Target, a bacterial mRNA interferase toxin of the RelE/StbE family (type II toxin-antitoxin system): MAWTIEYDEEAVRDLKKLDRRAQREILDYMGQRIGRAEDPRSFGKPLRHSKFGLWRYRVRDYRIICQLQQAKLIVLVVAVGHRSNVYAD

Starting binder, a 124-residue nanobody: EVQVVESGGGLVQPGGSLRLSCAASGFSLGFPLVLVAWYRQAPGNQHERVAIITRSGTPDYRDSVKGRFTISRDNAKNTGYLQMNSLKSEDTAVYYCVTIYLDFSSDDEDEVYWGQGTQVTVSS

The site ran across the target's strands and the helices and loops beside them. It offered hydrophobic surface at Phe52, Leu54, Ile65, Val78 and Tyr87, an acidic patch at Asp8, Glu10 and Asp14, and basic side chains including Arg56, Arg63 and Arg83. Residues are numbered sequentially along each chain, not by an antibody scheme. All structures and binding effects here came from computation, and none was measured. Each round began from the parent, the best design up to that point.

Round 1 swapped Phe104→Ile in CDR3, and predicted binding was essentially unchanged. The ring had lain against target Arg63, Ile65, Ala79, Val80, Gly81 and Tyr87, whereas isoleucine reached only Arg63 and His82. Hydrogen bonds from binder Tyr39 and Ser105 to the target backbone also disappeared. The contacts did not explain why these losses cost so little. The starting design remained the parent.

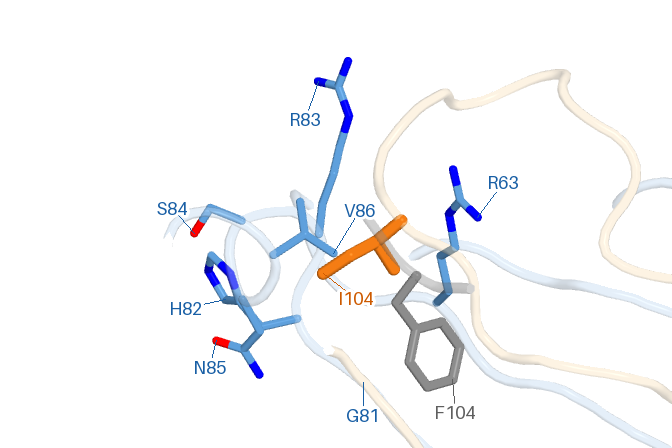
Phe104→Ile, with the old side chain gray, the new one orange and target residues, including Arg63, His82 and Arg83, blue. Here and below, any dashes link polar atoms that lie close in one sampled model; only those that persist from model to model count as bonds in the text.

Round 2 combined Arg55→Phe in CDR2 with Asp108→Leu in CDR3, and predicted affinity fell. Arginine had made a salt bridge with target Asp14 and a hydrogen bond to the Val78 backbone, while phenylalanine simply rested against Glu10, Val78 and Ala79. Binder position 108 only grazed the target with either residue, and Asp110 lost its hydrogen bond to target His49. Trading polar contacts for hydrophobic bulk may have hurt, but neither swap was isolated. Both were dropped.

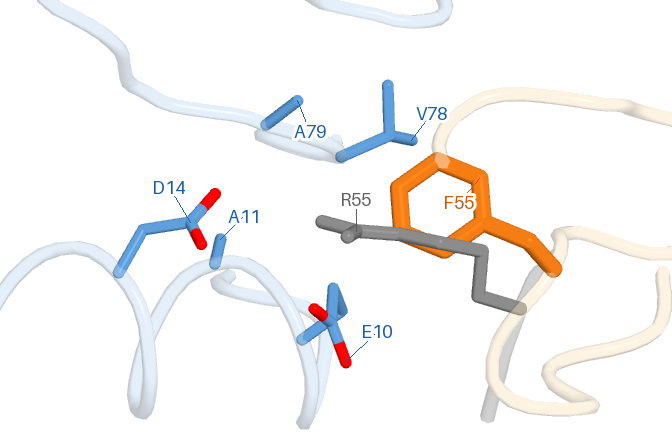
Arg55→Phe beside target Glu10, Asp14, Val78 and Ala79.

In round 3, Leu35→Phe in CDR1 came out behind in the prediction. The ring kept the contact with target Leu54 and added Val78. However, binder Thr54 lost its hold on target Asp8, and binder Arg55 gave up its bond to the target's Val78 backbone while gaining a salt bridge with Glu10. The larger side chain may have displaced CDR2, and leucine stayed.

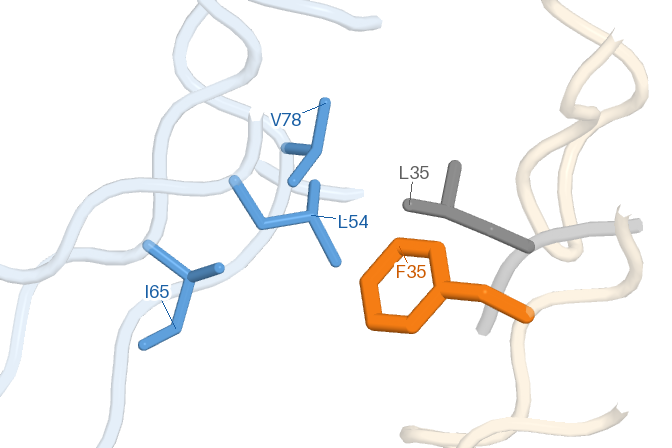
Leu35→Phe with target Leu54, Ile65 and Val78.

Round 4 made the CDR1 swap Leu33→Gly, and predicted affinity rose. Leucine had made no lasting contact, but the glycine backbone hydrogen-bonded to target Glu10, perhaps because glycine permits conformations that other residues resist. Binder Arg49 and Thr58 settled against target Phe52 and Leu76, respectively. The gain came even though binder Leu35 left target Leu54, and binder Arg55 lost its bonds to target Asp14 and Val78 and approached the like-charged Arg13. This variant became the parent.

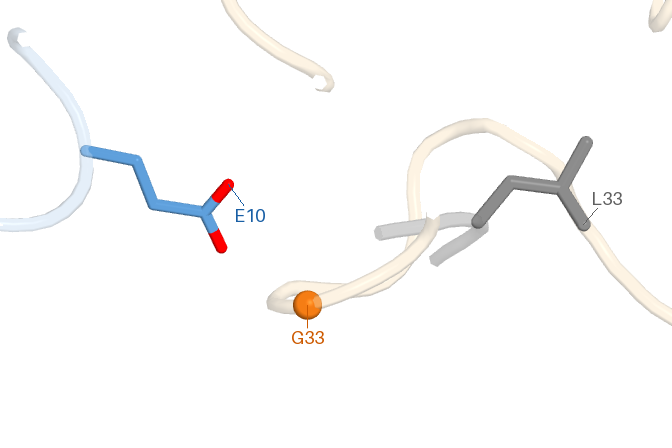
Leu33→Gly near target Glu10, with the old binder laid onto the new pose.

With Ser56→His in CDR2, round 5 was predicted to bind far more weakly. The serine had hydrogen-bonded to target Asp8, as had its binder neighbours Thr54 and Thr58. The variant could not be placed reliably on the target, so its contacts were unknown. An imidazole ring was plausibly too large for this cluster of small hydroxyl groups. Serine was retained.

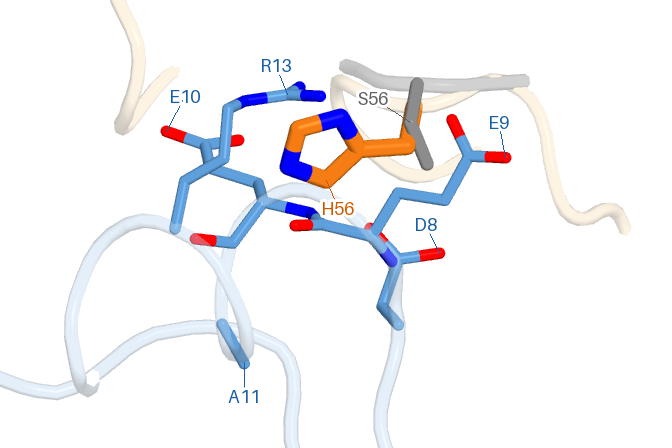
Ser56→His laid onto the parent's pose, near target Asp8, Glu9, Glu10 and Arg13.

Round 6 paired Asp107→Gln with Asp110→Leu in CDR3, and predicted binding improved. Asp107 had only brushed target Arg56 and Arg58, and glutamine found no stable partner. Asp110 had touched target Leu47 and hydrogen-bonded to His49, while leucine lay against Leu47, Arg48 and Leu54, its backbone bonding to Arg48. Binder Arg49, Ile100 and Val112 each lost some packing, and Lys66 came near the like-charged target Lys72. A better hydrophobic fit at 110 was a reasonable explanation, though untested alone. Both swaps were carried forward.

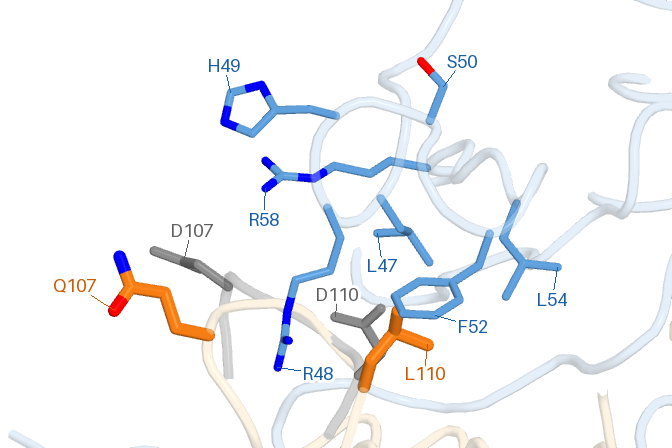
Asp107→Gln and Asp110→Leu, with target residues including Leu47, Arg48, His49, Leu54 and Arg58.

In round 7, Ser106→Asp in CDR3 came out ahead in the prediction. Serine had had no regular partner, whereas aspartate formed a salt bridge with target Arg63 and a backbone hydrogen bond to Arg56. The backbones of binder Ser105 and Gln107 also bonded to that Arg56, and binder Leu35 regained target Leu54, although binder Asp108 and Glu109 lost salt bridges. A carboxylate here appeared well placed for the target's arginine cluster, and it joined the parent.

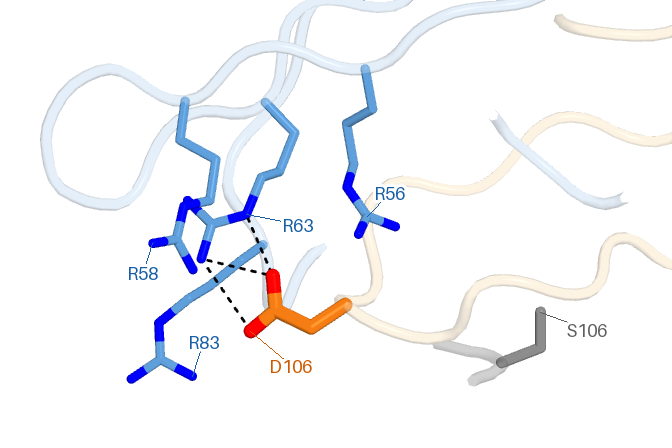
Ser106→Asp among target Arg56, Arg58, Arg63 and Arg83, with the old binder laid onto the new pose.

Round 8 tried Thr54→His in CDR2, and predicted affinity fell sharply. Threonine had both touched and hydrogen-bonded to target Asp8, and no trustworthy pose emerged with histidine. As at binder position 56, the result suggested little room around that carboxylate. The parent was kept.

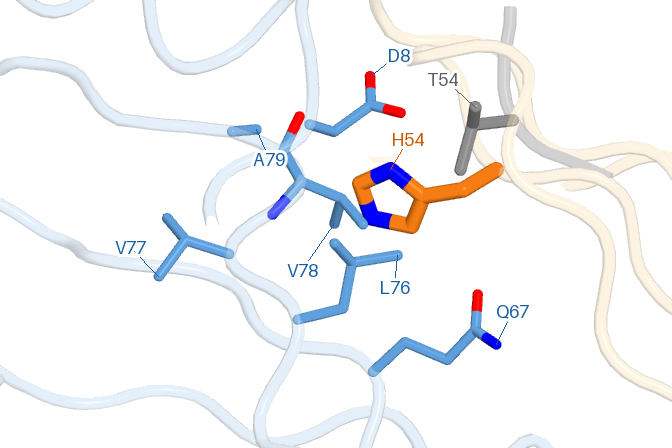
Thr54→His laid onto the parent's pose, near target Asp8, Gln67, Leu76 and Val78.

Pro59→Ala in CDR2, the swap in round 9, left predicted binding about the same. Proline had skimmed target Gln69 and Lys72, and alanine made no consistent contact. Binder Tyr39 and Val98 picked up packing against target Lys51 and Phe52, respectively, without evident benefit. The position seemed peripheral, and the parent kept its proline.

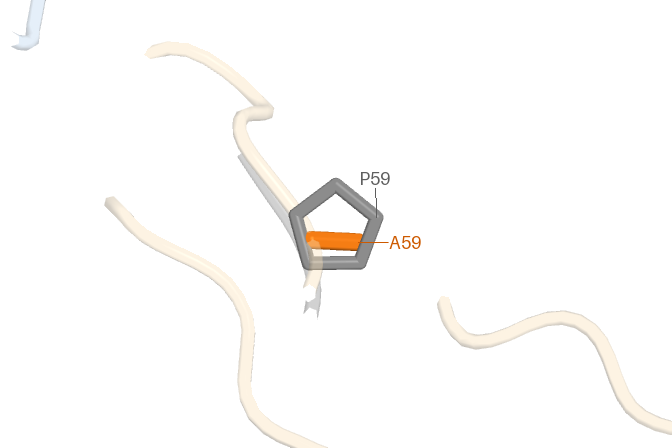
Pro59→Ala, with no target residue close enough to be drawn.

Round 10 tested Asp108→Phe in CDR3, and predicted binding was reduced. In this parent, Asp108 formed salt bridges with target Lys45 and Arg56 and a backbone-to-backbone hydrogen bond with Arg48. Phenylalanine held none of these. Binder Asp106 and Gln107 also lost their backbone bonds to target Arg56, and binder Arg55 its salt bridge with target Glu10. An uncharged ring seemed a poor match for these basic surroundings, and the swap was discarded.

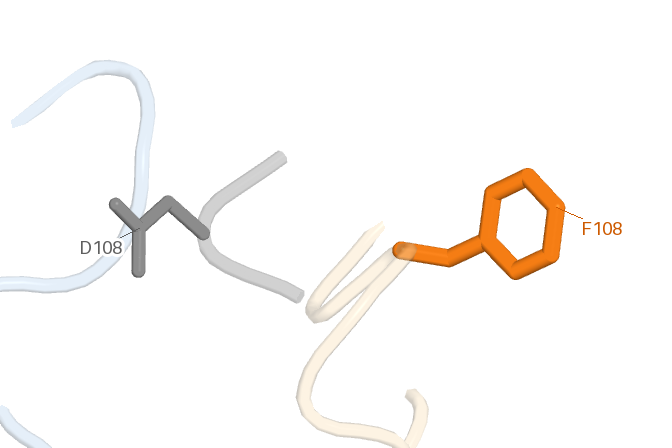
Asp108→Phe, with the old binder laid onto the new pose and no target residue near enough to be drawn.

In round 11, Phe104→Asp came out far behind in the prediction. The ring's broad contact with target Ile65, Tyr87 and their neighbours gave way to a complex too uncertain to interpret. Since isoleucine had been tolerated, the likely problem was putting a short, charged group where a hydrophobic one had been, even with target Arg63 nearby. Phenylalanine stayed.

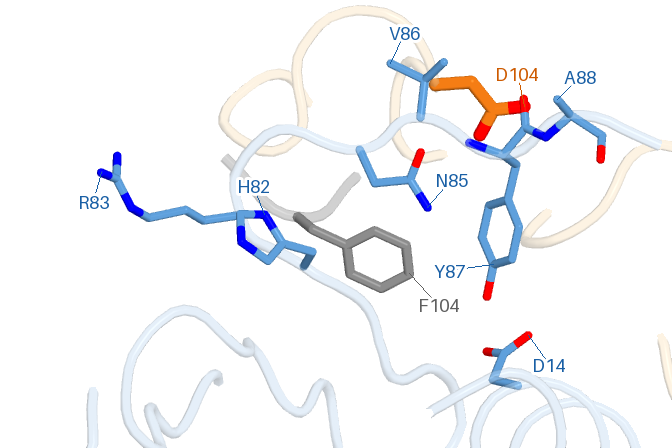
Phe104→Asp laid onto the parent's pose, near target His82, Arg83, Asn85 and Tyr87.

Round 12 joined Asp106→Glu and Leu110→Thr, and predicted affinity fell steeply. Glutamate kept the salt bridge with target Arg63 but not the backbone bond to Arg56, and threonine still touched target Leu47. Binder Pro32 left target Tyr87, and binder Gln107 and Asp108 lost backbone hydrogen bonds, while Val98 gained contact with target Phe52. A longer acid or a less hydrophobic residue at 110 could have shifted CDR3, but the contacts only partly explained so large a drop. Neither swap was kept.

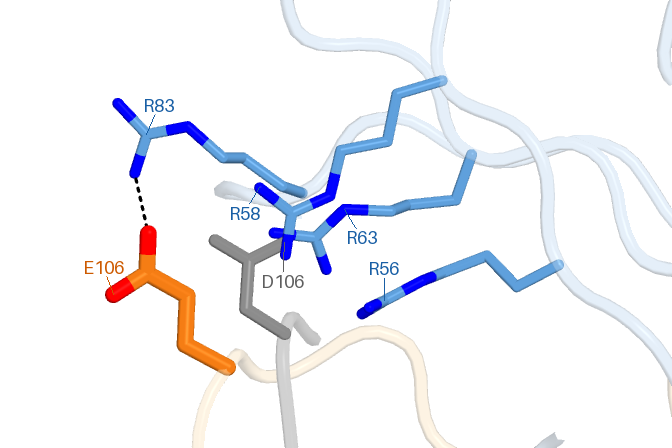
Asp106→Glu among target Arg56, Arg58, Arg63 and Arg83.

Round 13, with Thr54→His and Asp60→Leu in CDR2, was predicted to bind much more weakly. In the parent, Thr54 bonded to target Asp8, while Asp60 lay against target Gln69 and paired with Lys72. The variant had no dependable pose. Leucine could not have made that salt bridge, but histidine alone had already caused a large fall, so the cost at position 60 remained unknown. The parent stood.

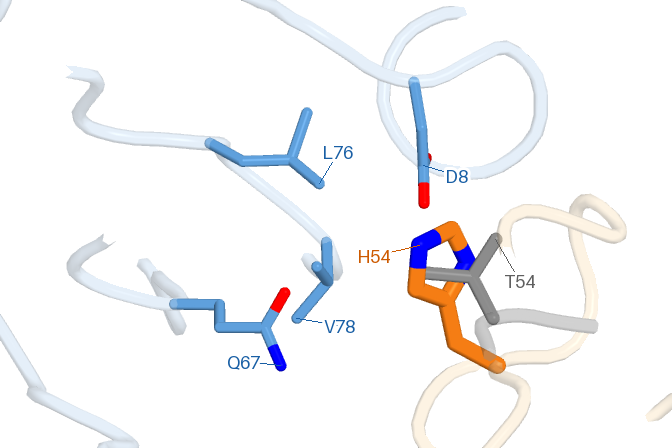
Thr54→His with target Asp8, Gln67, Leu76 and Val78.

Round 14 made the swap Phe104→Glu, and predicted binding was greatly reduced. No convincing arrangement replaced the ring's packing on the target surface around Ile65 and Tyr87. Glutamate's extra methylene offered no rescue relative to aspartate, which pointed to charge more than reach as the difficulty. The swap was set aside.

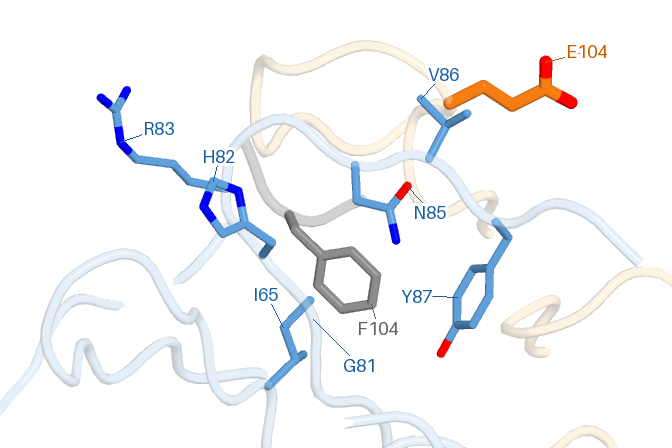
Phe104→Glu laid onto the parent's pose, near target Ile65, Gly81, His82 and Tyr87.

In round 15, Pro32→Asp in CDR1 together with Phe104→Pro came out far behind in the prediction. Both original residues had rested on target Tyr87, and the variant's position on the target was unresolved. Aspartate might have disfavoured that aromatic contact, and proline might have bent CDR3 while covering less surface. Their effects could not be separated, and neither was retained.

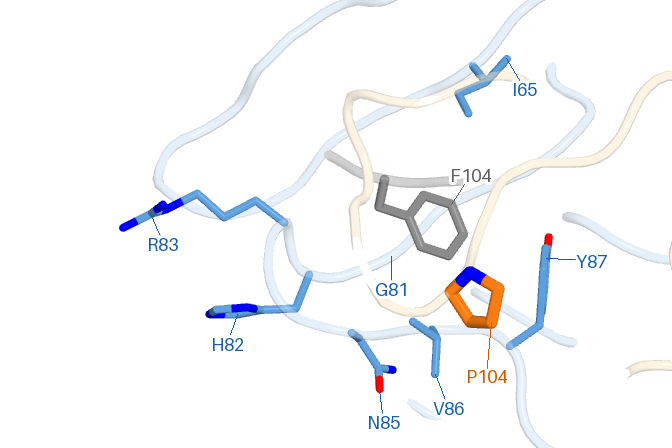
Phe104→Pro laid onto the parent's pose, near target Ile65, Gly81, His82 and Tyr87.

Round 16 combined Tyr101→Lys and Asp103→Ser in CDR3, and the variant was predicted to bind more tightly. Position 101 had no persistent target contact before or after, and position 103 stayed at the fringe of target Ile65. Binder Asp106, Gln107 and Asp108 lost backbone hydrogen bonds, so the contacts did not explain the gain. The same bonds had vanished in round 12, suggesting that their loss alone had not caused that fall. Both swaps were kept.

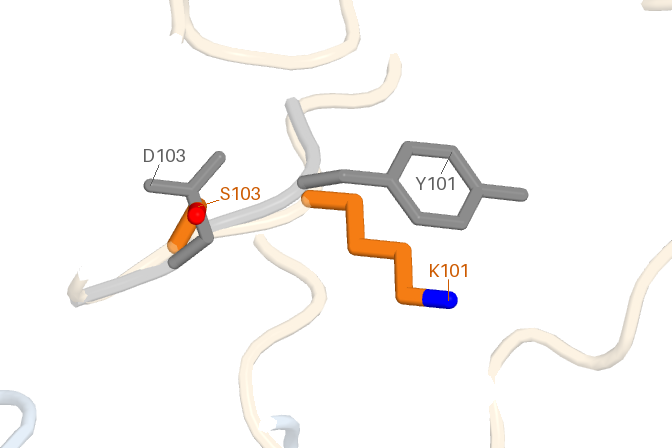
Tyr101→Lys and Asp103→Ser, with no target residue close enough to be drawn.

The best design carried Leu33→Gly, Tyr101→Lys, Asp103→Ser, Ser106→Asp, Asp107→Gln and Asp110→Leu. It came out far ahead of the start in the prediction, with a confidently modelled interface.

Final binder: EVQVVESGGGLVQPGGSLRLSCAASGFSLGFPGVLVAWYRQAPGNQHERVAIITRSGTPDYRDSVKGRFTISRDNAKNTGYLQMNSLKSEDTAVYYCVTIKLSFSDQDELEVYWGQGTQVTVSS

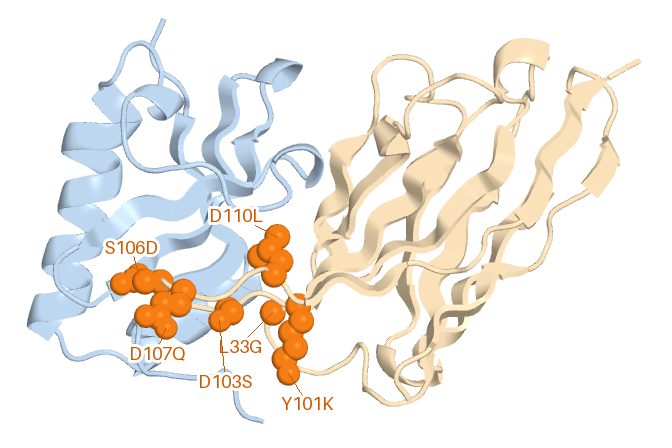
The whole final complex, with the target pale blue, the binder pale orange and side chains that differ from the start as orange spheres.

The predictions favored hydrophobic side chains over the target's hydrophobic surface. Binder Phe104 covered the patch around target Ile65 and Tyr87, flanked by binder Leu102 and Pro32, and isoleucine at 104 was tolerated in the starting design. Binder Tyr39, Ile100, Val112 and Trp114 surrounded target Phe52, though they were never varied. Binder Leu110 met target Leu47, but its predicted benefit was seen only together with Gln107, just as Lys101 and Ser103 were tested only as a pair.

At the polar patches, the predictions favored the small hydroxyl residues Thr54, Ser56 and Thr58 around target Asp8, and glycine at 33, whose backbone reached target Glu10. They also favored aspartate at 106, which ended in salt bridges with target Arg56, Arg63 and Arg83, while binder Asp60 kept its pairing with target Lys72. The binder swaps expected to hurt most were an acid at 104, histidine at 54 or 56, and the pairs Glu106 with Thr110 and Asp32 with Pro104. Added hydrophobic bulk was no general remedy: phenylalanine at 35 or 108, or Phe55 together with Leu108, lowered predicted affinity.